Designing a minibinder against a CoA-binding domain

Our target is a CoA-binding domain-containing protein from Dikarya, and the sequence we use may be one domain of it. The site is made mostly of loops, with helices alongside, and it mixes nonpolar surface with charged side chains. Every structure and every effect on binding that follows is computed, and none has been measured.

Target sequence: MSMKSKIKSFFGKNRQYAVAGASNNPSKFGYKILNWYILHDLPVIPINPKEQEILGKEVVSNVSAIINAIEKHQDISNYKTSGVDGLSISFLTPPAVTVATLEEIGKIDGFDKVIKGLWFQPGSYDNEVLELAEKLGEFDKVVHEDECILVRGEEGMISANL

Starting binder, 85 residues: SEELLREIDRLEELLRRIRERKNKYVKEGGKVDLESQEDDVDLFHEALYVALKAKKELKGGKEAIEKVRALIAKMKELWGLGDIQ

In silico complex, binder last:
């Protein structure tokens, strides 16, 4: 699939979004990208291991909780995940952390039906990340090639009729 | 302009080389400091964001060129790559 097609497929009408590496620091891209989702009225969950709240959004500490909730058609915290068609994740974590998150995802039976997009922001991935995504059968869902949602996210939304 | 595109190409090459050195360091048993690695992620992201935005807009005359060059210089200094053109 082309990168344009992957960016389009990252978005969907009933999609839940998440930001792995969300941050309370306005100078960090983890804050800027979470804010981008909020400003575009996209339902987004910040993922961070230490924070309780970021930009007024309740933090979920790990991706597995979100995937399990969606698979079971259940809400998580105050997020309406019971009716969504899947999960698209923006990654802002260092490559080693991104690998660990993908390993966690890969342990969940049915993850491939829940994950609809994996957007590795610049700096968040290396060859090991990409090789793991391929091993998991998820490479057709990967947005990378140094693409940034702040630059091409609106193109993706428009292409997906949002 | 052709000059801006050349500077963007230099920045992208520099980022690739830094990423490769980082990958080698980790594979050889280097320890990851997560706070330092998060700062490195943001620096990489800022550099690529500027480059991507300049390519998409095709508008940033001398100011965009100067910004890209400043990012190249900053990254060379932080990563000890002063001998790379």
């Amino acid at each position: 699939m082309s990168m344009k097609s992957k960016i389009k497929s990252f978005f969907g009408k009933n999609r839940q979004y998440a930001v792995a590496g969300a941050s309370n620091n306005p100078s960090k891209f983890g804050y800027k990208i979470l804010n981008w989702y909020i400003l575009h009225d996209l339902p987004v969950i910040p993922i961070n291991p230490k924070e309780q709240e970021i930009l007024g959004k309740e933090v979920v500490s790990n991706v597995s909780a979100i995937i399990n909730a969606i698979e079971k058609h259940q809400d998580i915290s105050n997020y309406k995940t019971s009716g969504v068609d899947g999960l698209s994740i923006s990654f802002l974590t260092p490559p080693a952390v991104t690998v660990a998150t993908l390993e966690e995802i890969g342990k969940i039976d049915g993850f491939d039906k829940v994950i609809k997009g994996l957007w590795f922001q610049p700096g968040s991935y290396d060859n090991e990340v990409l090789e793991l995504a391929e091993k998991l059968g998820e490479f057709d869902k990967v947005v990378h090639e140094d693409e940034c949602i702040l630059v091409r996210g609106e193109e993706g939304m428009i292409s997906a009729n949002l | 302009s052709e000059e801006l595109l050349r500077e963007i190409d230099r920045l992208e090459e520099l980022l690739r080389r830094i990423r490769e050195r980082k990958n080698k360091y980790v594979k050889e048993g280097g320890k990851v400091d997560l706070e330092s690695q998060e700062d490195d992620v943001d620096l990489f992201h800022e550099a690529l964001y500027v480059a991507l935005k300049a390519k998409k807009e095709l508008k940033g005359g001398k100011e965009a060129i100067e910004k890209v060059r400043a990012l190249i210089a900053k990254m060379k200094e932080l990563w000890g790559l002063g001998d790379i053109q």

On the target's side, the site includes K28 and F29, a proline at P94, the loop from Q121 to D126, and the acidic run E145, D146 and E147, followed by C148, L150 and V151. The starting binder lays its second helix across this surface, while R19 and N23 on its first helix reach the target's D146 and D126. Replacements are always in the binder, and each variant is made from, and compared with, the best design so far, which we call the incumbent.

1. We begin with D42I, in the second helix, which is predicted to be harmful. The original aspartate rests against the target's K28 and hydrogen-bonds to the backbone of its F29. Isoleucine has no side-chain oxygen to accept that bond, which may explain the result. The variant yields no reliable bound arrangement, however, so we cannot say what it touches. We keep the starting design.

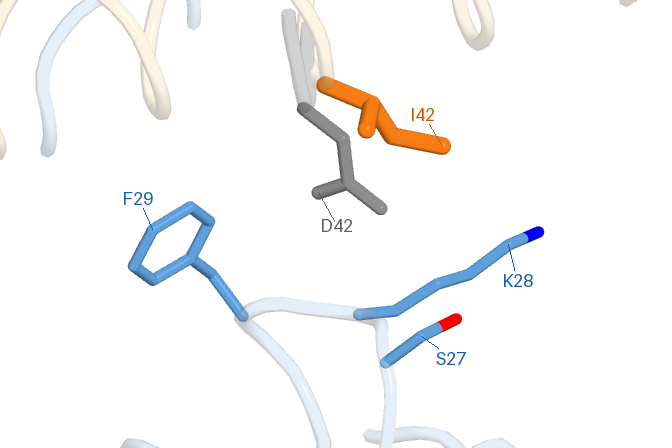
D42I beside the target's S27, K28 and F29, with the old side chain in gray, the new one in orange and target residues in blue. Here and below, any dashes link polar atoms that lie close in one sampled model; the text goes by what most predictions agree on, which may be fewer bonds.

2. E38P, one turn earlier in the same helix, ranks lower than the incumbent. The glutamate lies against the target's P94, whereas with proline the binder cannot be placed with confidence. Proline lacks the backbone NH that a helix uses for hydrogen bonding, so a disturbed helix is a reasonable guess. The glutamate stays.

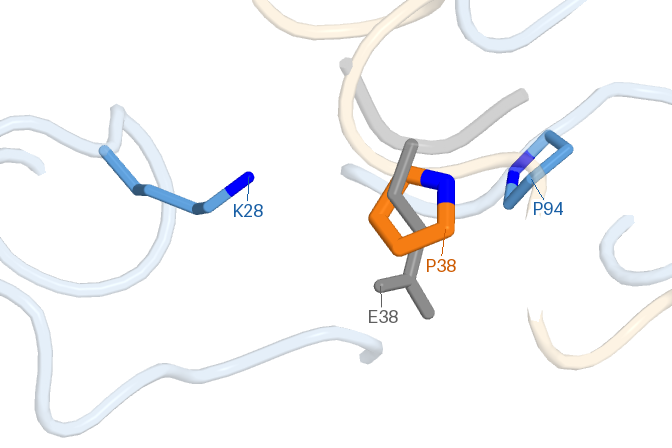
E38P with the target's K28 and P94.

3. The pair E38R/L52I is predicted to be harmless, with no gain either. Arginine meets the target's P94 as glutamate did, and isoleucine takes over leucine's contact with the target's V151. Elsewhere, the binder's N23 leaves the target's D126, and its K56 loses a hydrogen bond to the target's V151 backbone. Reversing the charge at position 38 thus seems tolerable, at least in this pair. Neither replacement is kept.

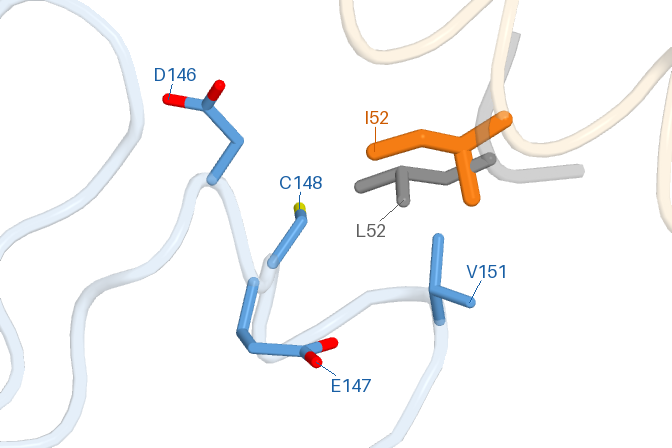
L52I with the target's D146, E147, C148 and V151.

4. With E38M, the modelled interface improves greatly. Methionine keeps the contact with the target's P94 and also reaches its G21. A flexible, uncharged side chain plausibly suits a proline ring better than a carboxylate, which prefers water. But the binder also shifts as a whole. Its K76 now forms a salt bridge with the target's D146, and its W79 lies against the target's G123 and hydrogen-bonds to that backbone. The binder's R19 and N23 lose their partners, and its H45 stops packing against the target's Q121. The gain may therefore be partly local and partly due to the new placement. This variant becomes the incumbent.

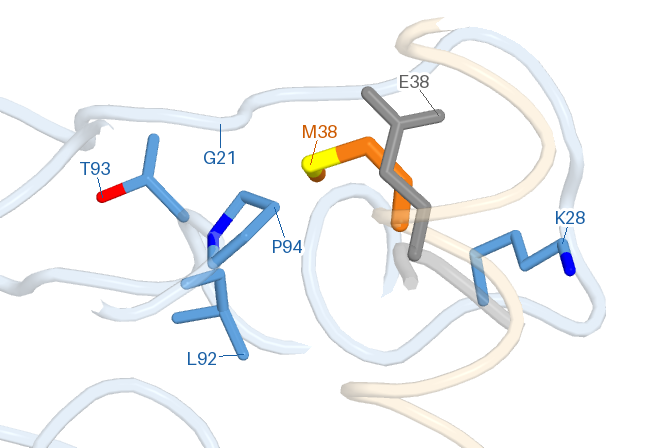
E38M among the target's G21, K28, L92, T93 and P94.

5. K76N, in the third helix, is predicted to diminish binding sharply. The lysine's salt bridge with the target's D146 becomes a hydrogen bond from a shorter, neutral amide, and the lost charge attraction may be part of the cost. The binder's L34, M38 and H45 also let go of the target's P94, G21 and C148, respectively. Added contacts with the target's F29 and Q121 evidently do not compensate, and the lysine stays.

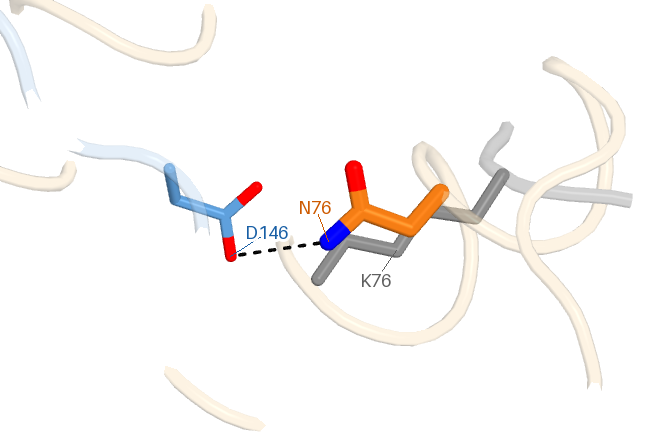
K76N next to the target's D146.

6. L48F, in the second helix, underperforms in silico by a wide margin. Leucine and phenylalanine both sit against the target's P122 and D146, so the local contacts do not explain the drop. Farther off, the target's F29 and Q121 gain contacts, but the binder's L34 leaves the target's P94, and its G80 loses backbone hydrogen bonding with the target's N127. Perhaps the larger, stiffer ring is hard to accommodate in this arrangement. The incumbent stands.

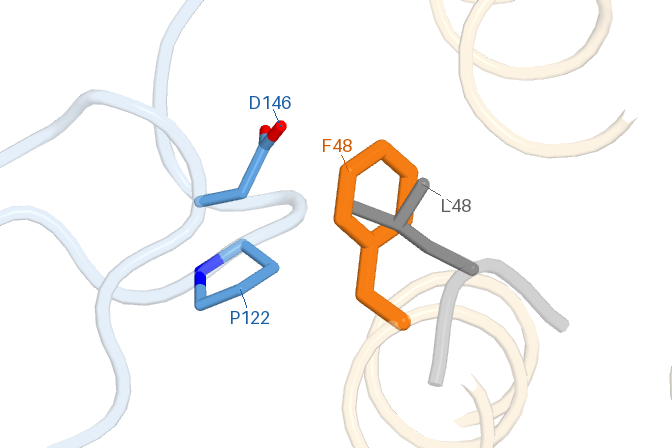
L48F against the target's P122 and D146.

7. L81G, in a loop near the binder's C terminus, ranks far lower. The leucine covers the target's Y125 and D126, while glycine, with no side chain, makes no lasting contact. The binder moves, its W79 comes away from the target's G123, and its M38 from the target's G21, although contacts with the target's F29 and Q121 again appear. We can infer that the leucine helps hold this end of the binder in place. It is retained.

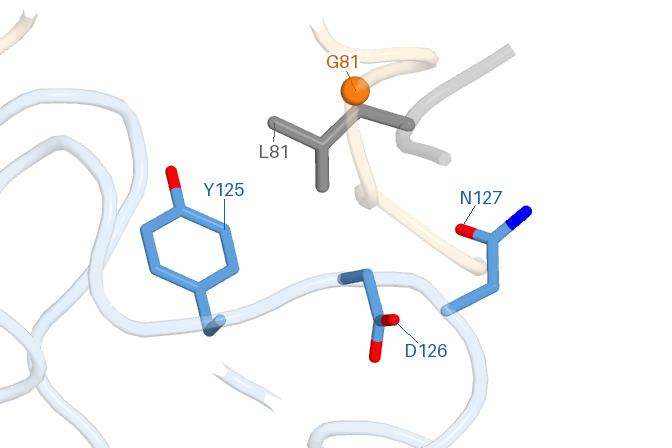
L81G near the target's Y125, D126 and N127.

8. K22Y, in the first helix, is predicted to boost binding substantially. Neither the lysine nor the tyrosine has a persistent contact with the target, so the effect appears to be indirect. The binder settles into a different position, where its R16 and R19 form salt bridges with the target's D146, and its K27 with the target's D126. It gives up the K76 salt bridge, the W79 hydrogen bond and the reach of M38 to the target's G21. Basic residues of the first helix now face the acidic loops, though the contacts do not tell us why tyrosine brings this about. We carry K22Y forward with E38M.

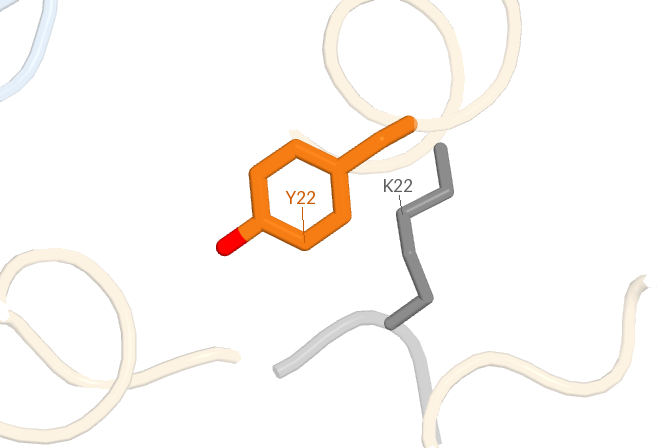
K22Y, with the old binder laid onto the new pose and no target residue close enough to be drawn.

9. With Q37L, in the second helix, the modelled interface deteriorates. Leucine touches the target's P94 just as glutamine does, but the binder shifts. Its D42 gains packing with the target's F29, and its Y49 gains the target's P122 and a hydrogen bond to the D146 backbone. Meanwhile the salt bridges from the binder's R16, R19 and K27 disappear, which is a likely source of the loss. A more hydrophobic residue near this proline is not automatically an advantage, and we keep the glutamine.

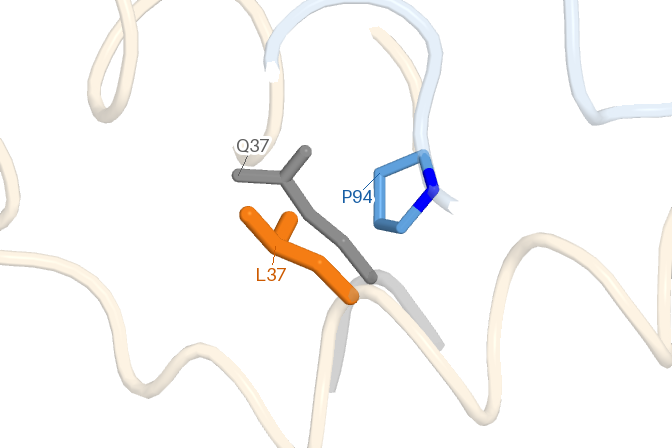
Q37L beside the target's P94.

10. The combination L48F/L52K outperforms the incumbent in silico. Phenylalanine retains leucine's contacts with the target's P122 and D146. At position 52, leucine only grazes the target's D146 and V151, whereas lysine lies along the target's D146, E147 and V151, hydrogen-bonds to its E145 backbone and forms a salt bridge with E147. A long chain with a positive tip is a natural match for this acidic loop. The binder's F44, meanwhile, leaves the target's P122 and G123. L48F alone was predicted to be very harmful, but that was before K22Y repositioned the binder, so we cannot assign the credit to either replacement. Both enter the new incumbent.

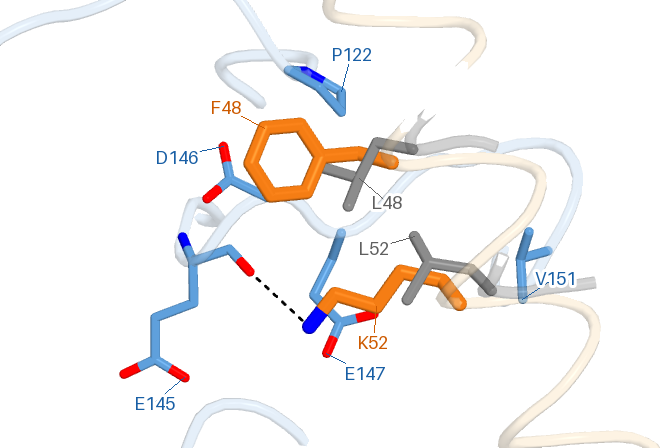
L48F and L52K with the target's P122, E145, D146, E147 and V151.

11. Y49V, in the second helix, ranks about level with the incumbent. Tyrosine spans the target's F29, L150 and V151, while the smaller valine keeps F29 and picks up C148. The binder's K53 comes against the target's V151 as its K56 stops packing there. This nonpolar patch seems able to accept more than one shape, without requiring an aromatic ring. With nothing gained, the tyrosine remains.

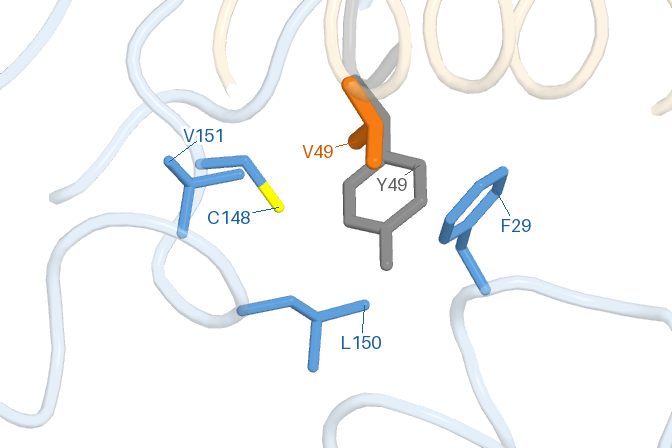
Y49V with the target's F29, C148, L150 and V151.

12. L34P/D42E, both in the second helix, is predicted to be very harmful. Leucine's contact with the target's P94 vanishes with proline, and the binder's K52 stops packing against the target's E147. Glutamate, like aspartate, rests on the target's K28 and bonds to its F29 backbone. Suspicion falls on the proline, which removes a contact and may distort the helix, but the longer acid is not tested alone and could contribute. Both are discarded.

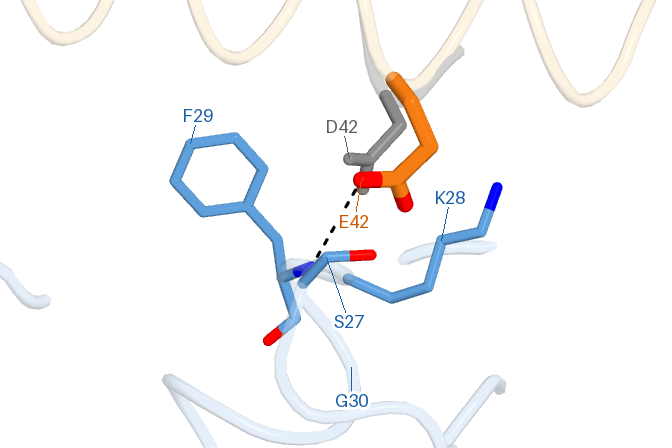
D42E with the target's S27, K28, F29 and G30.

13. E46Q/K52E leaves predicted binding essentially unchanged. Glutamine touches the target's F29 as glutamate did. At position 52, the lysine's contacts give way to a negative charge close to the target's negative E147. The binder's K56 also loses its hydrogen bond to the target's V151 and ends up near another positive residue, the target's R152. We would expect a penalty, and the contacts do not explain its absence. Either E46Q offsets it, or the lysine matters less than its contacts suggest. The incumbent is unchanged.

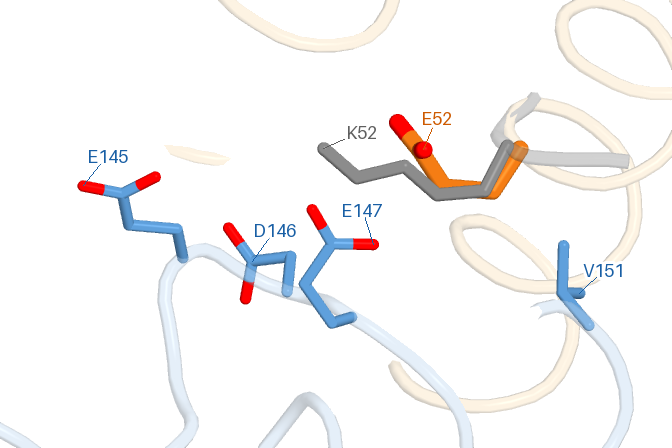
K52E facing the target's E145, D146, E147 and V151.

14. M38L is predicted to be harmless, though no better. Both side chains lie against the target's P94, and methionine has already lost its contact with the target's G21. In the present arrangement, then, the position seems content with a nonpolar side chain of about this size, with or without sulfur. Methionine is kept.

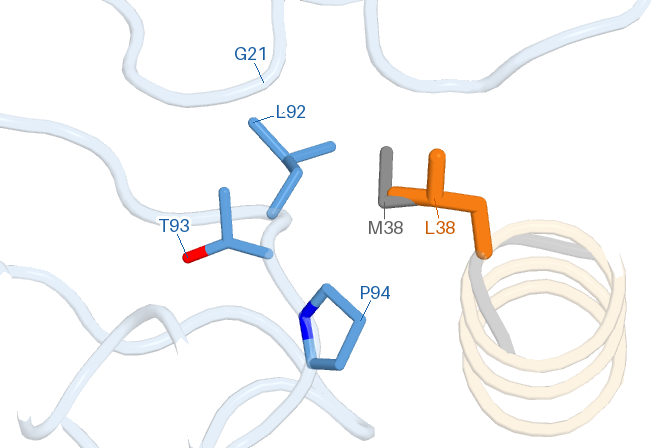
M38L with the target's G21, L92, T93 and P94.

15. R16A, in the first helix, performs about the same in silico. Alanine cannot make the arginine's salt bridge to the target's D146 and has no stable contact of its own. The binder's R19 pairs with that same aspartate, which may make R16 redundant. We stay with the incumbent.

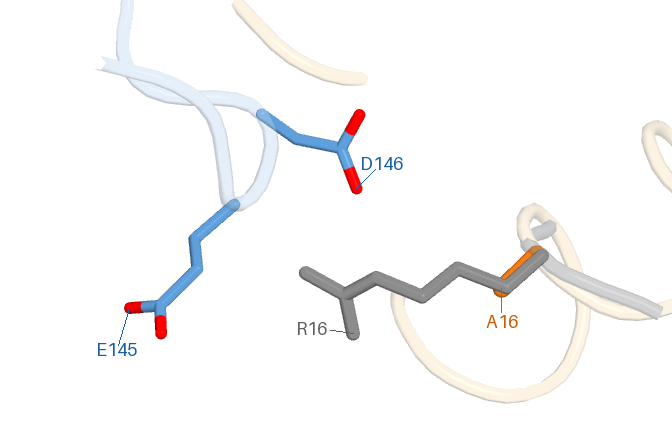
R16A near the target's E145 and D146.

16. K27R/K53R ranks neither higher nor lower. On the first helix, the lysine at 27 forms salt bridges with the target's D126 and E128, and arginine keeps only the one with D126. On the second, either residue at 53 just brushes the target's V151. Both replacements preserve positive charge, which probably accounts for the tolerance. Neither is adopted.

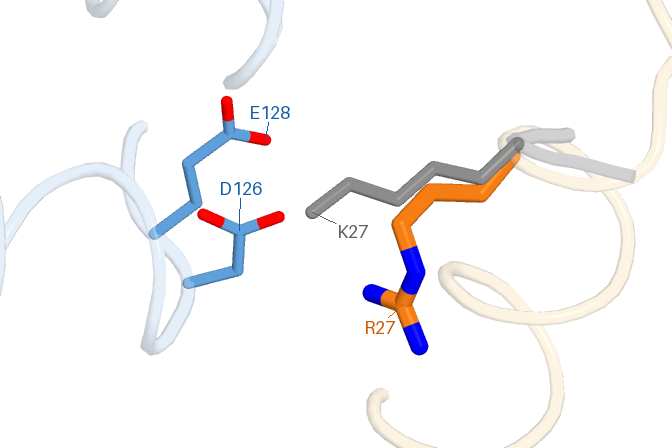
K27R with the target's D126 and E128.

17. With D39E, in the second helix, the modelled interface holds about steady. Aspartate forms a salt bridge with the target's K28, while the longer glutamate hardly reaches a contact with it. That particular pairing appears to contribute little, although the negative charge is still nearby. The aspartate stays.

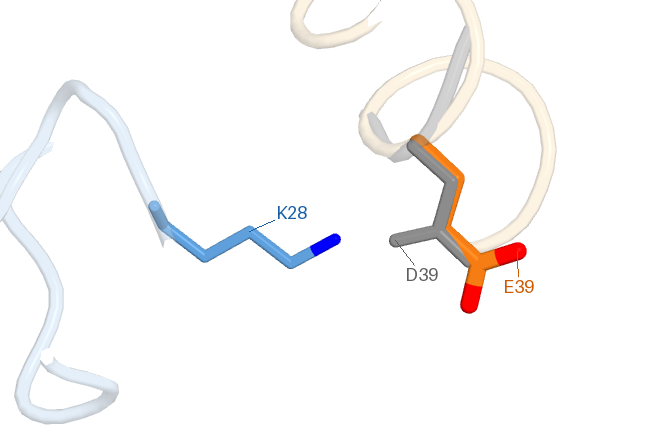
D39E beside the target's K28.

The best design overall is variant 10, which carries K22Y/E38M/L48F/L52K. It ranks far higher than the starting binder, and its interface is predicted with confidence.

Final sequence: SEELLREIDRLEELLRRIRERYNKYVKEGGKVDLESQMDDVDLFHEAFYVAKKAKKELKGGKEAIEKVRALIAKMKELWGLGDIQ

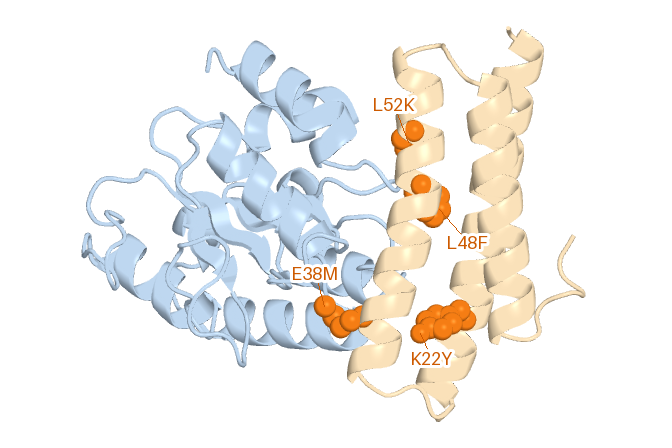
The whole final complex, with the target in pale blue, the binder in pale orange and the side chains that differ from the start as orange spheres.

So what does this target want from a binder? The predictions favor an intact helix laid across the site. At one end, the binder's L34, Q37, M38 and V41 gather around the target's P94, with methionine or leucine preferred at 38 and glutamine preferred to leucine at 37. In the middle, they favor aspartate at 42, bonded to the target's F29 backbone. The binder's H45 sits among the target's F29, Q121, P122 and C148, although its importance is untested. Position 49 can meet the target's nonpolar patch with either tyrosine or valine.

Toward the target's acidic loops, the predictions favor positive side chains from the first helix, at 16, 19 and 27, along with the tyrosine at 22 that accompanies this arrangement without touching the target. Phenylalanine at 48 and lysine at 52 are favored as a pair. Individual salt bridges can be dispensable, as those from 16, 39 and 52 appear to be, but the variant that loses the first helix's whole set ranks lower.

The predictions argue against proline in the binding helix, isoleucine at 42 and, in the arrangement where the binder's C-terminal region engages the target, shortening K76 or L81. They also suggest judging each replacement in its current setting, since a change that repositions the binder can alter what its other residues are doing.